Target, an NAD(P)(+)--arginine ADP-ribosyltransferase from Sar (possibly a single domain): MLYTSNAIYKQLNTALRSEDRNKIKKYYPYLRLLFEALNRLPQQKRSLWRGIGVDLFDQYSVGSTITWWGVSSCTSDMQVAKNFMKGCGTACTFLTVNCKSAVDISKITFYGNEKESLLAPGTQLKVLNSSRKGKVAEITLEEVGRLVD

Starting design, a 74-residue minibinder: MSEFIKLLKKAGFSEDEAAILIAILILVVEELSSGSSSSEIRKDFREMLSIFSPEQQKAIEEVFEKLKKKFKSN

Predicted starting complex, target first:
Amino acid sequence: MLYTSNAIYKQLNTALRSEDRNKIKKYYPYLRLLFEALNRLPQQKRSLWRGIGVDLFDQYSVGSTITWWGVSSCTSDMQVAKNFMKGCGTACTFLTVNCKSAVDISKITFYGNEKESLLAPGTQLKVLNSSRKGKVAEITLEEVGRLVD
Amino acid sequence: MSEFIKLLKKAGFSEDEAAILIAILILVVEELSSGSSSSEIRKDFREMLSIFSPEQQKAIEEVFEKLKKKFKSN
């Protein structure tokens, strides 16, 4: 799976993290359509959860602000994120994300995963709490803004 | 919608990527149906396709055509 992925998110996120306009330019049509499509969907203040298969404890220091450069998928069902964590064979991270502008995509995923919301590219998140419980870093984030031009 | 997500996932998109692509395709179909032509959205859609592999482009176009039929029927 990891070695065969040609998924656009990986390529786009790498380009966005570089902040190199030449690397990002070919994605501008996609990004414009993405933002326009997201703007037509309901935005909600809510808590979301995400399980990540790597240890982010040292990178996510309490009081710091983290920017998620790409489109970020989070679940509105805490149990879904916890179930993801059961499949981790190594140290991993359980994120609680207190969002102001989560994008509800349930109408699009009506026949699929109905418990998914998205955070737009450039979402800024403040680290409120970070702790370890065994192999799991438990981190709480709060949306404080966006860097979108 | 599950049929569309399945088609896109078969071409190598994740479920999240497939959902976003469907949102974009619905936007494009709605612009075509409104009777007003947004040349920016049409141009962006054509240019967006160029960043995908041929297999991925085929899947996107198949979903696009199916969505067009669905909107005309409803």

The site on the target included a hydrophobic helical surface (P29, Y30, L33, L34) bordered by R32, E36 and R40, together with residues A7 to Y9 and the strand positions S73, E116 and L118. The binder met it through its second and third helices. All structures and binding outcomes were computed, not measured.

## Mutant 1

The change S to R at position 36 was flagged as probably neutral for predicted affinity. Neither side chain made lasting contact with the target from this binder loop. Binder I41 lost touch with target L33, and the starting design was kept.

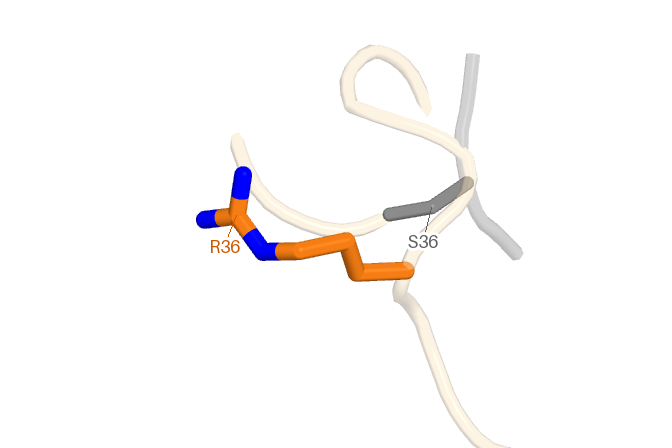
S to R at position 36, with the old side chain gray and the new one orange; target residues, blue in these close-ups, are too distant to appear. The close-ups each come from a single predicted structure, whose polar contacts are dashed; the text counts only contacts that most of the models share.

## Mutant 2

Combining I to E at position 5, A to L at 19 and I to V at 26 gave what was predicted to be a better binder. Binder L19 rested against target I105, which alanine had only grazed, and V26 gained contact with target I108 and F110. Binder E5 was peripheral, while F4 reached target F110 and E30 paired with target K107. Fuller hydrophobic coverage plausibly helped, although no single change could be credited. This became the best design so far.

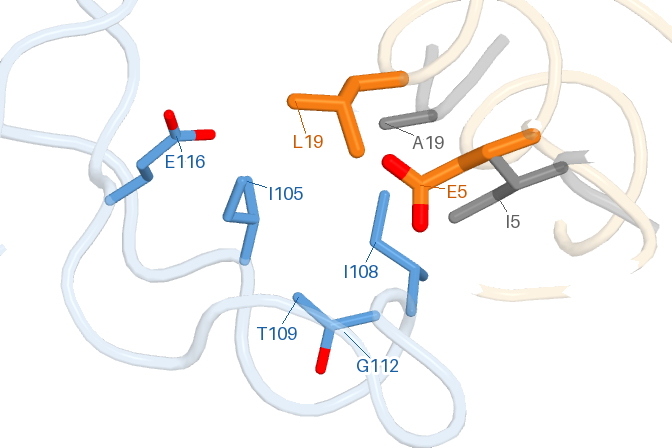
A to L at position 19 and I to E at 5, with target I105, I108 and T109.

## Mutant 3

With D to F at position 44, the binder ended up far worse in predicted binding and was discarded. The aspartate, in the third helix, had lain against target P29 and L33 and formed a salt bridge with target R32. The mutant could not be placed reliably, but a bulky, uncharged ring would forfeit that bridge and might crowd the surface.

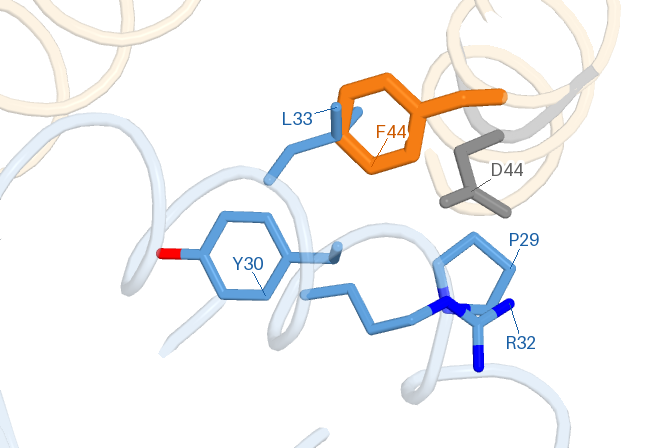
D to F at position 44, overlaid on the earlier pose, with target P29, R32 and L33.

## Mutant 4

Together, F to M at position 4, L to K at 19 and L to E at 27 were flagged for a large predicted loss of affinity and were dropped. Binder M4 lost target F110, K19 traded target I105 for a salt bridge with E116, and E27 retained only A37 and R40 of leucine's target partners. Binder D16 also lost its hydrogen bond to target S73. The new ion pair apparently could not offset these losses.

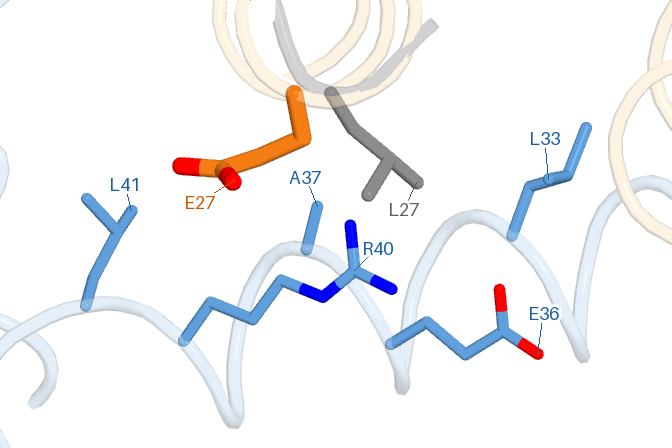
L to E at position 27, with target L33, E36, A37 and R40.

## Mutant 5

The mutant with L to Y at position 27, F to I at 45 and K to R at 70 was predicted to be a much worse binder and was set aside. Binder L27 had nestled among target L33, E36, A37 and R40, F45 had skimmed target L33, and K70 had leaned on target F110. Tyrosine may have been too large, but no dependable model of the complex emerged to test this.

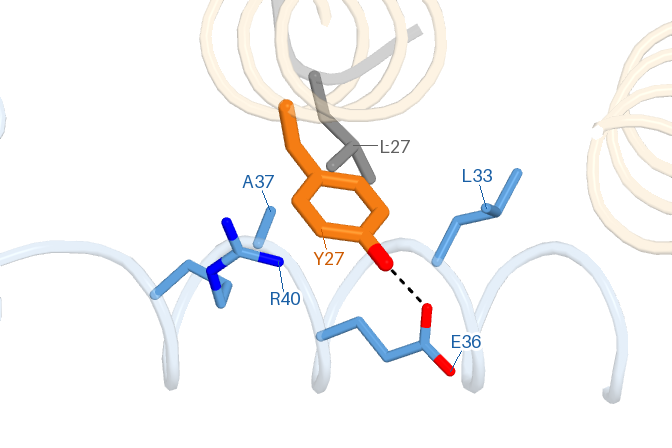
L to Y at position 27, with target L33, E36, A37 and R40.

## Mutant 6

With E to K at position 15 and E to R at 40, the binder ended up binding better in the prediction. Binder E15 had sat near the similarly charged target E116, whereas K15 formed a salt bridge with it. Binder position 40, previously out of contact, now brought a positive charge near target R32. Turning repulsion into attraction at 15 was the likelier benefit, though it was not tested alone. Both changes entered the best design so far.

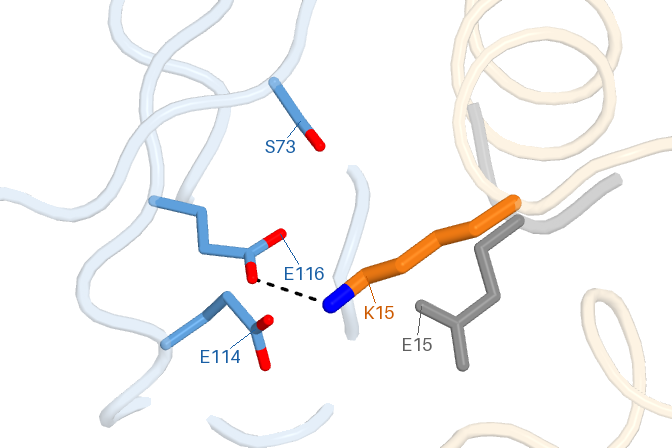
E to K at position 15, with target S73, E114 and E116.

## Mutant 7

The change I to A at position 20 was flagged as a predicted affinity gain and was carried forward. In the second helix, isoleucine had touched target L34, L38 and V71, and alanine kept only V71. Elsewhere, binder E17 and L27 gained contact with target Y9 and L33, respectively, while some other contacts lapsed. The smaller side chain may have let the helix settle more comfortably, although the contacts alone did not explain the gain.

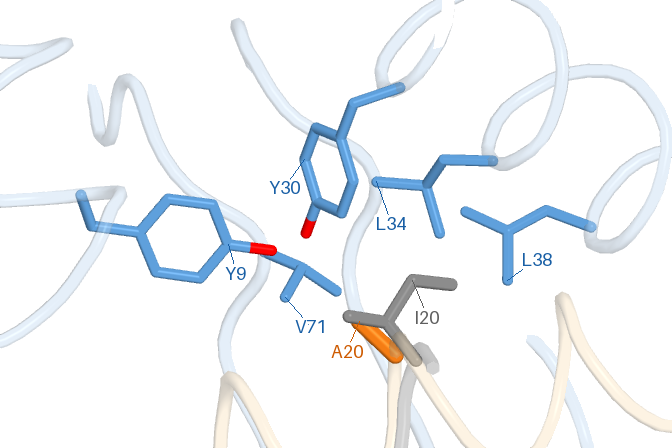
I to A at position 20, with target L34, L38 and V71.

## Mutant 8

Changing D to Y at position 16 gave a predicted worse binder, which was not retained. The aspartate had formed a salt bridge with target R50 and hydrogen bonds to the side chain and backbone of target S73. Tyrosine touched both residues and hydrogen-bonded to R50, but lost the ion pair and the bonds to S73. A compact carboxylate seemed better suited to this polar spot.

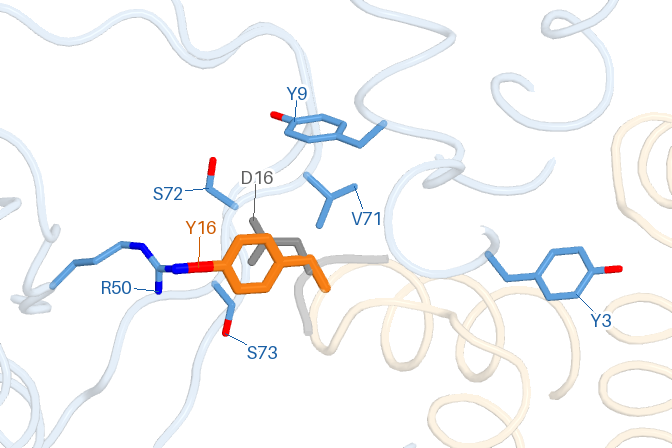
D to Y at position 16, with target R50, V71, S72 and S73.

## Mutant 9

With I to V at position 22, A to Q at 23 and L to Q at 27, predicted binding ended up far worse, and the mutant was dropped. Binder V22 lost a faint contact with target I108, Q23 reached target I105, and Q27 lost target L33. The salt bridge to target R40 passed from binder E31 to E30. Placing polar amides against largely hydrophobic surface may have been costly.

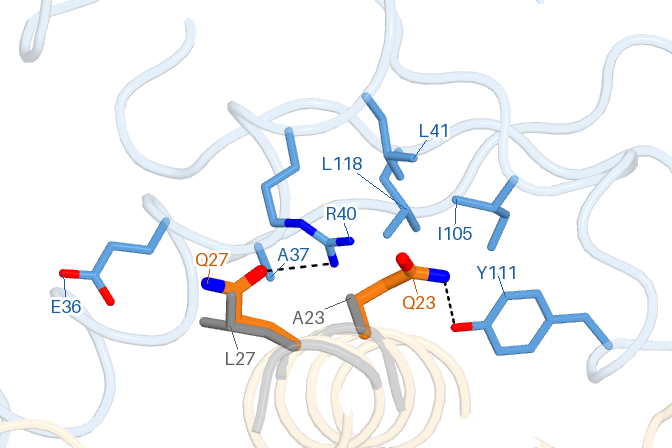
L to Q at position 27 and A to Q at 23, with target A37, R40 and I105.

## Mutant 10

The pair E to P at position 17 and L to Y at 27 was flagged for a large predicted affinity loss and was discarded. Binder E17 had lain along target A7, I8 and Y9, hydrogen-bonding to the backbone of the last two. No trustworthy arrangement was found for the mutant. Proline could have distorted the second helix, but tyrosine again displaced the well-seated leucine, so the cause remained unresolved.

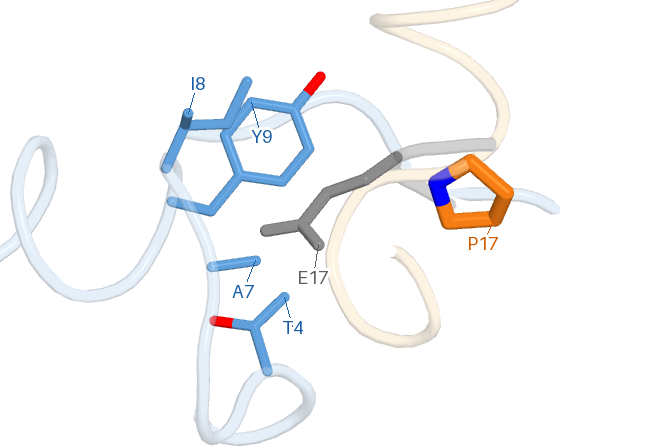
E to P at position 17, overlaid on the earlier pose, with target A7, I8 and Y9.

## Mutant 11

Changing E to Q at position 31 was probably neutral, according to the prediction. The binder's salt bridge with target R40 gave way to a glancing contact, suggesting that this pair contributed little. The best design so far was unchanged.

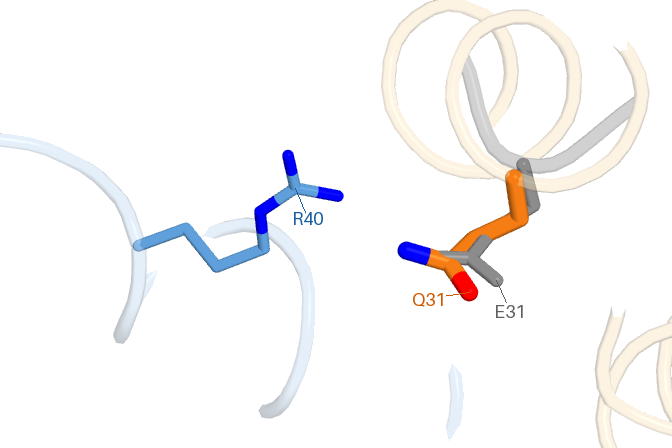
E to Q at position 31, with target R40.

## Mutant 12

With A to V at position 23, the binder was expected to bind about as well as before. Alanine had only brushed target A37 and I108, whereas valine sat firmly against A37. There seemed to be room for a slightly larger nonpolar group but no clear benefit, and alanine stayed.

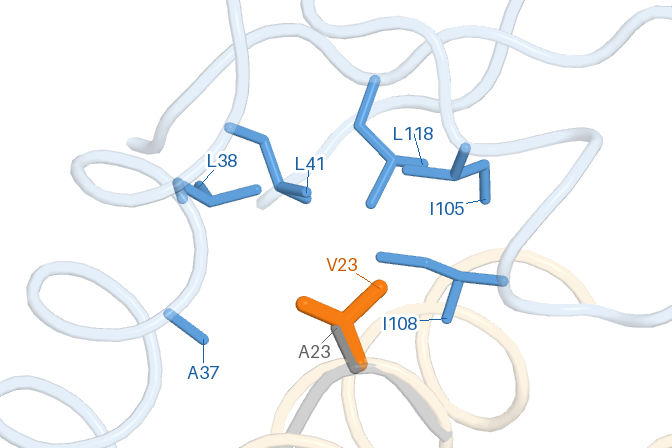
A to V at position 23, with target A37, I105 and I108.

## Mutant 13

Together, D to Y at position 16 and E to P at 17 were flagged for a large drop in predicted affinity and were rejected. Binder Y16 merely touched target S73, and P17 touched only target Y9, with the polar bonds of both positions gone. The loss exceeded that from tyrosine alone, implicating proline as an added burden.

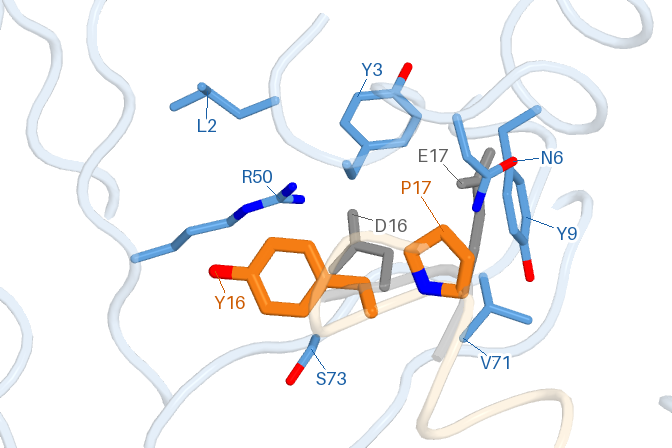
D to Y at position 16 and E to P at 17, with target Y9, R50 and S73.

## Mutant 14

Changing I to V at position 41 was predicted to be roughly neutral and was not adopted. Isoleucine had reached target L33 from the third helix, while the shorter valine only skirted L33 and E36. That contact appeared to be of little importance.

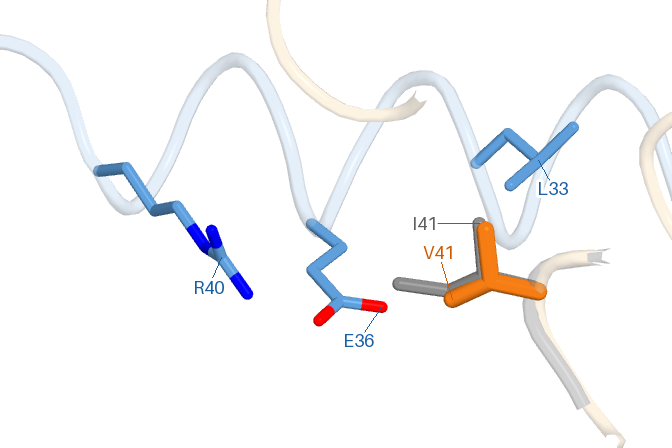
I to V at position 41, with target L33, E36 and R40.

## Mutant 15

With E to P at position 17 and L to V at 19, the binder ended up binding far worse in the model and was discarded. Neither new residue held contact with the target, whereas L19 had covered target I105 and L118. The binder shifted, and its D16 lost the hydrogen bond to target S73. Both replacements are poorer helix formers, which may have contributed.

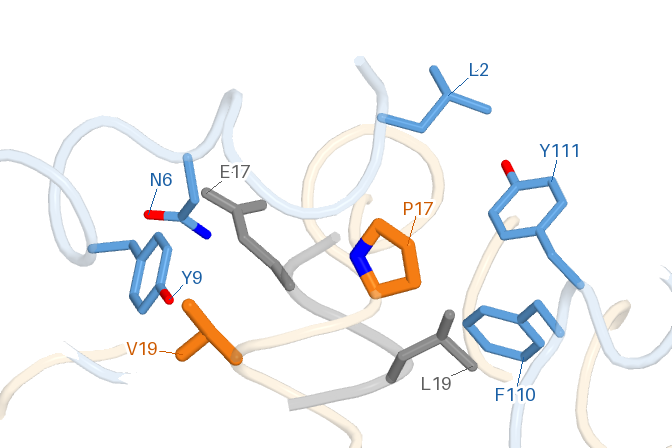
E to P at position 17 and L to V at 19, with the old binder overlaid on the new pose, and target N6, Y9 and F110.

## Mutant 16

The set E to S at position 17, L to M at 21 and S to K at 50 was flagged as making little predicted difference and was not kept. Binder S17 gave up glutamate's contacts, M21 made fuller contact with target Y30, and position 50 remained clear of the target. Unless methionine compensated, the hydrogen bonds from E17 were dispensable, suggesting that proline had done more than remove them.

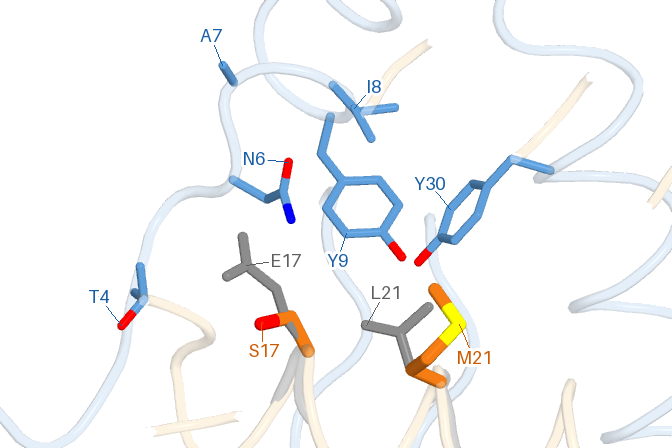
E to S at position 17 and L to M at 21, with target I8, Y9 and Y30.

## Mutant 17

Combining E to W at position 17 with V to F at 26 was probably neutral for predicted binding, and neither was adopted. Binder W17 exchanged the hydrogen bonds for contact with target S5, I8 and Y30, while F26 touched target F110 as well as I108. Both positions apparently had room for aromatic rings.

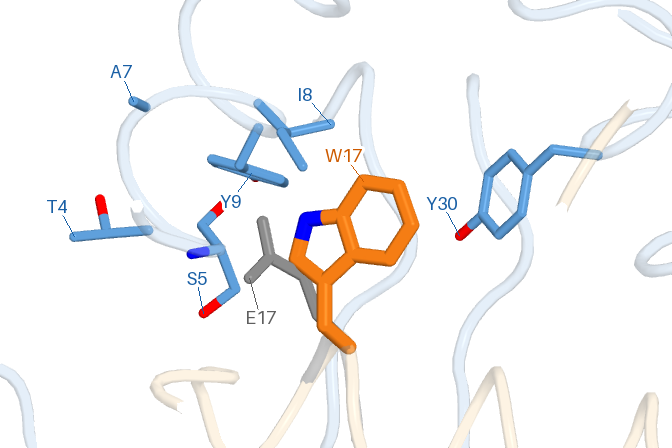
E to W at position 17, with target S5, I8 and Y30.

## Mutant 18

With F to V at position 4, A to F at 23 and I to Y at 24, predicted binding ended up far worse, and the mutant was dropped. Binder F4 had contacted target F110, A23 had faced target A37 and I108, and I24 had lain against target Y30, L33 and L34. Two adjacent rings may have overfilled the interface, although the modelled complex was too uncertain to show this.

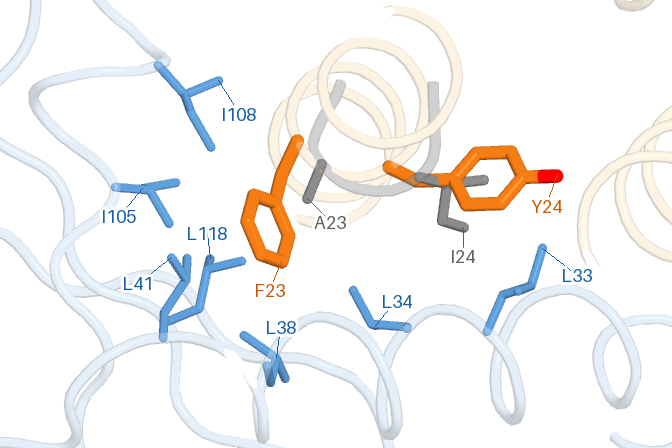
A to F at position 23 and I to Y at 24, with target L33, L34 and I108.

## Mutant 19

The change E to S at position 31 was flagged as leaving predicted affinity about the same and was not retained. Serine lost contact with target R40 altogether. As with glutamine, removing this salt bridge seemed to cost little.

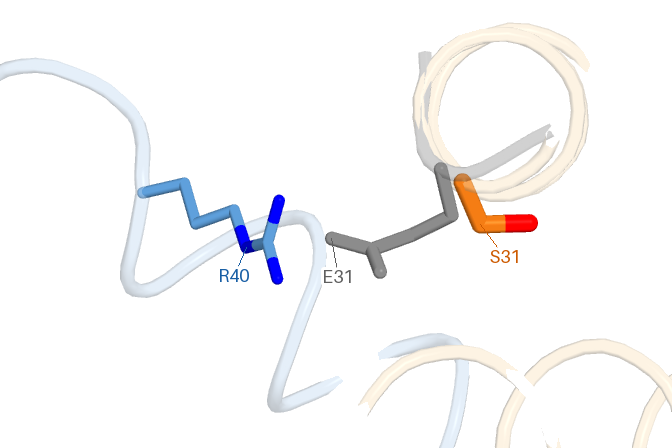
E to S at position 31, with target R40.

## Final design and interface preferences

The best design overall was mutant 7, which also carried the changes from mutants 2 and 6. It had a confidently modelled interface and was predicted to bind far better than the starting design.

Final sequence: MSEFEKLLKKAGFSKDEALALIAILVLVVEELSSGSSSSRIRKDFREMLSIFSPEQQKAIEEVFEKLKKKFKSN

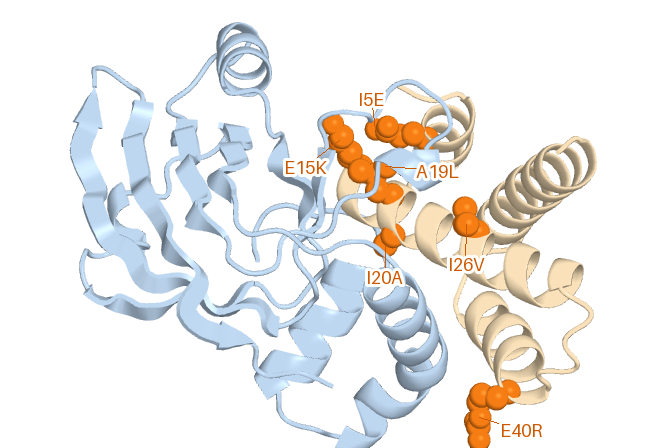
The final complex, with the target pale blue, the binder pale orange and side chains differing from the start as orange spheres.

The predictions favored a second helix with closely fitted nonpolar side chains: L19 against target I105 and L118, I24 against target Y30, L33 and L34, and L27 between target L33 and R40. Substitutions at these positions accompanied large losses, though always alongside other changes. Small residues were favored nearby, with alanine preferred to isoleucine at binder position 20 and either alanine or valine accepted at 23.

Around this core, the predictions favored aspartate at binder position 16 for target R50 and S73, aspartate at 44 for target R32, and probably lysine at 15 for target E116. Binder positions 31, 36 and 41 tolerated the substitutions tried, and 17 accepted serine or tryptophan in combination with other changes. The predictions argued against aromatic rings at 16 and 44 and, less directly, against proline at 17, polar or bulky replacements for L27, and large side chains at 23 and 24.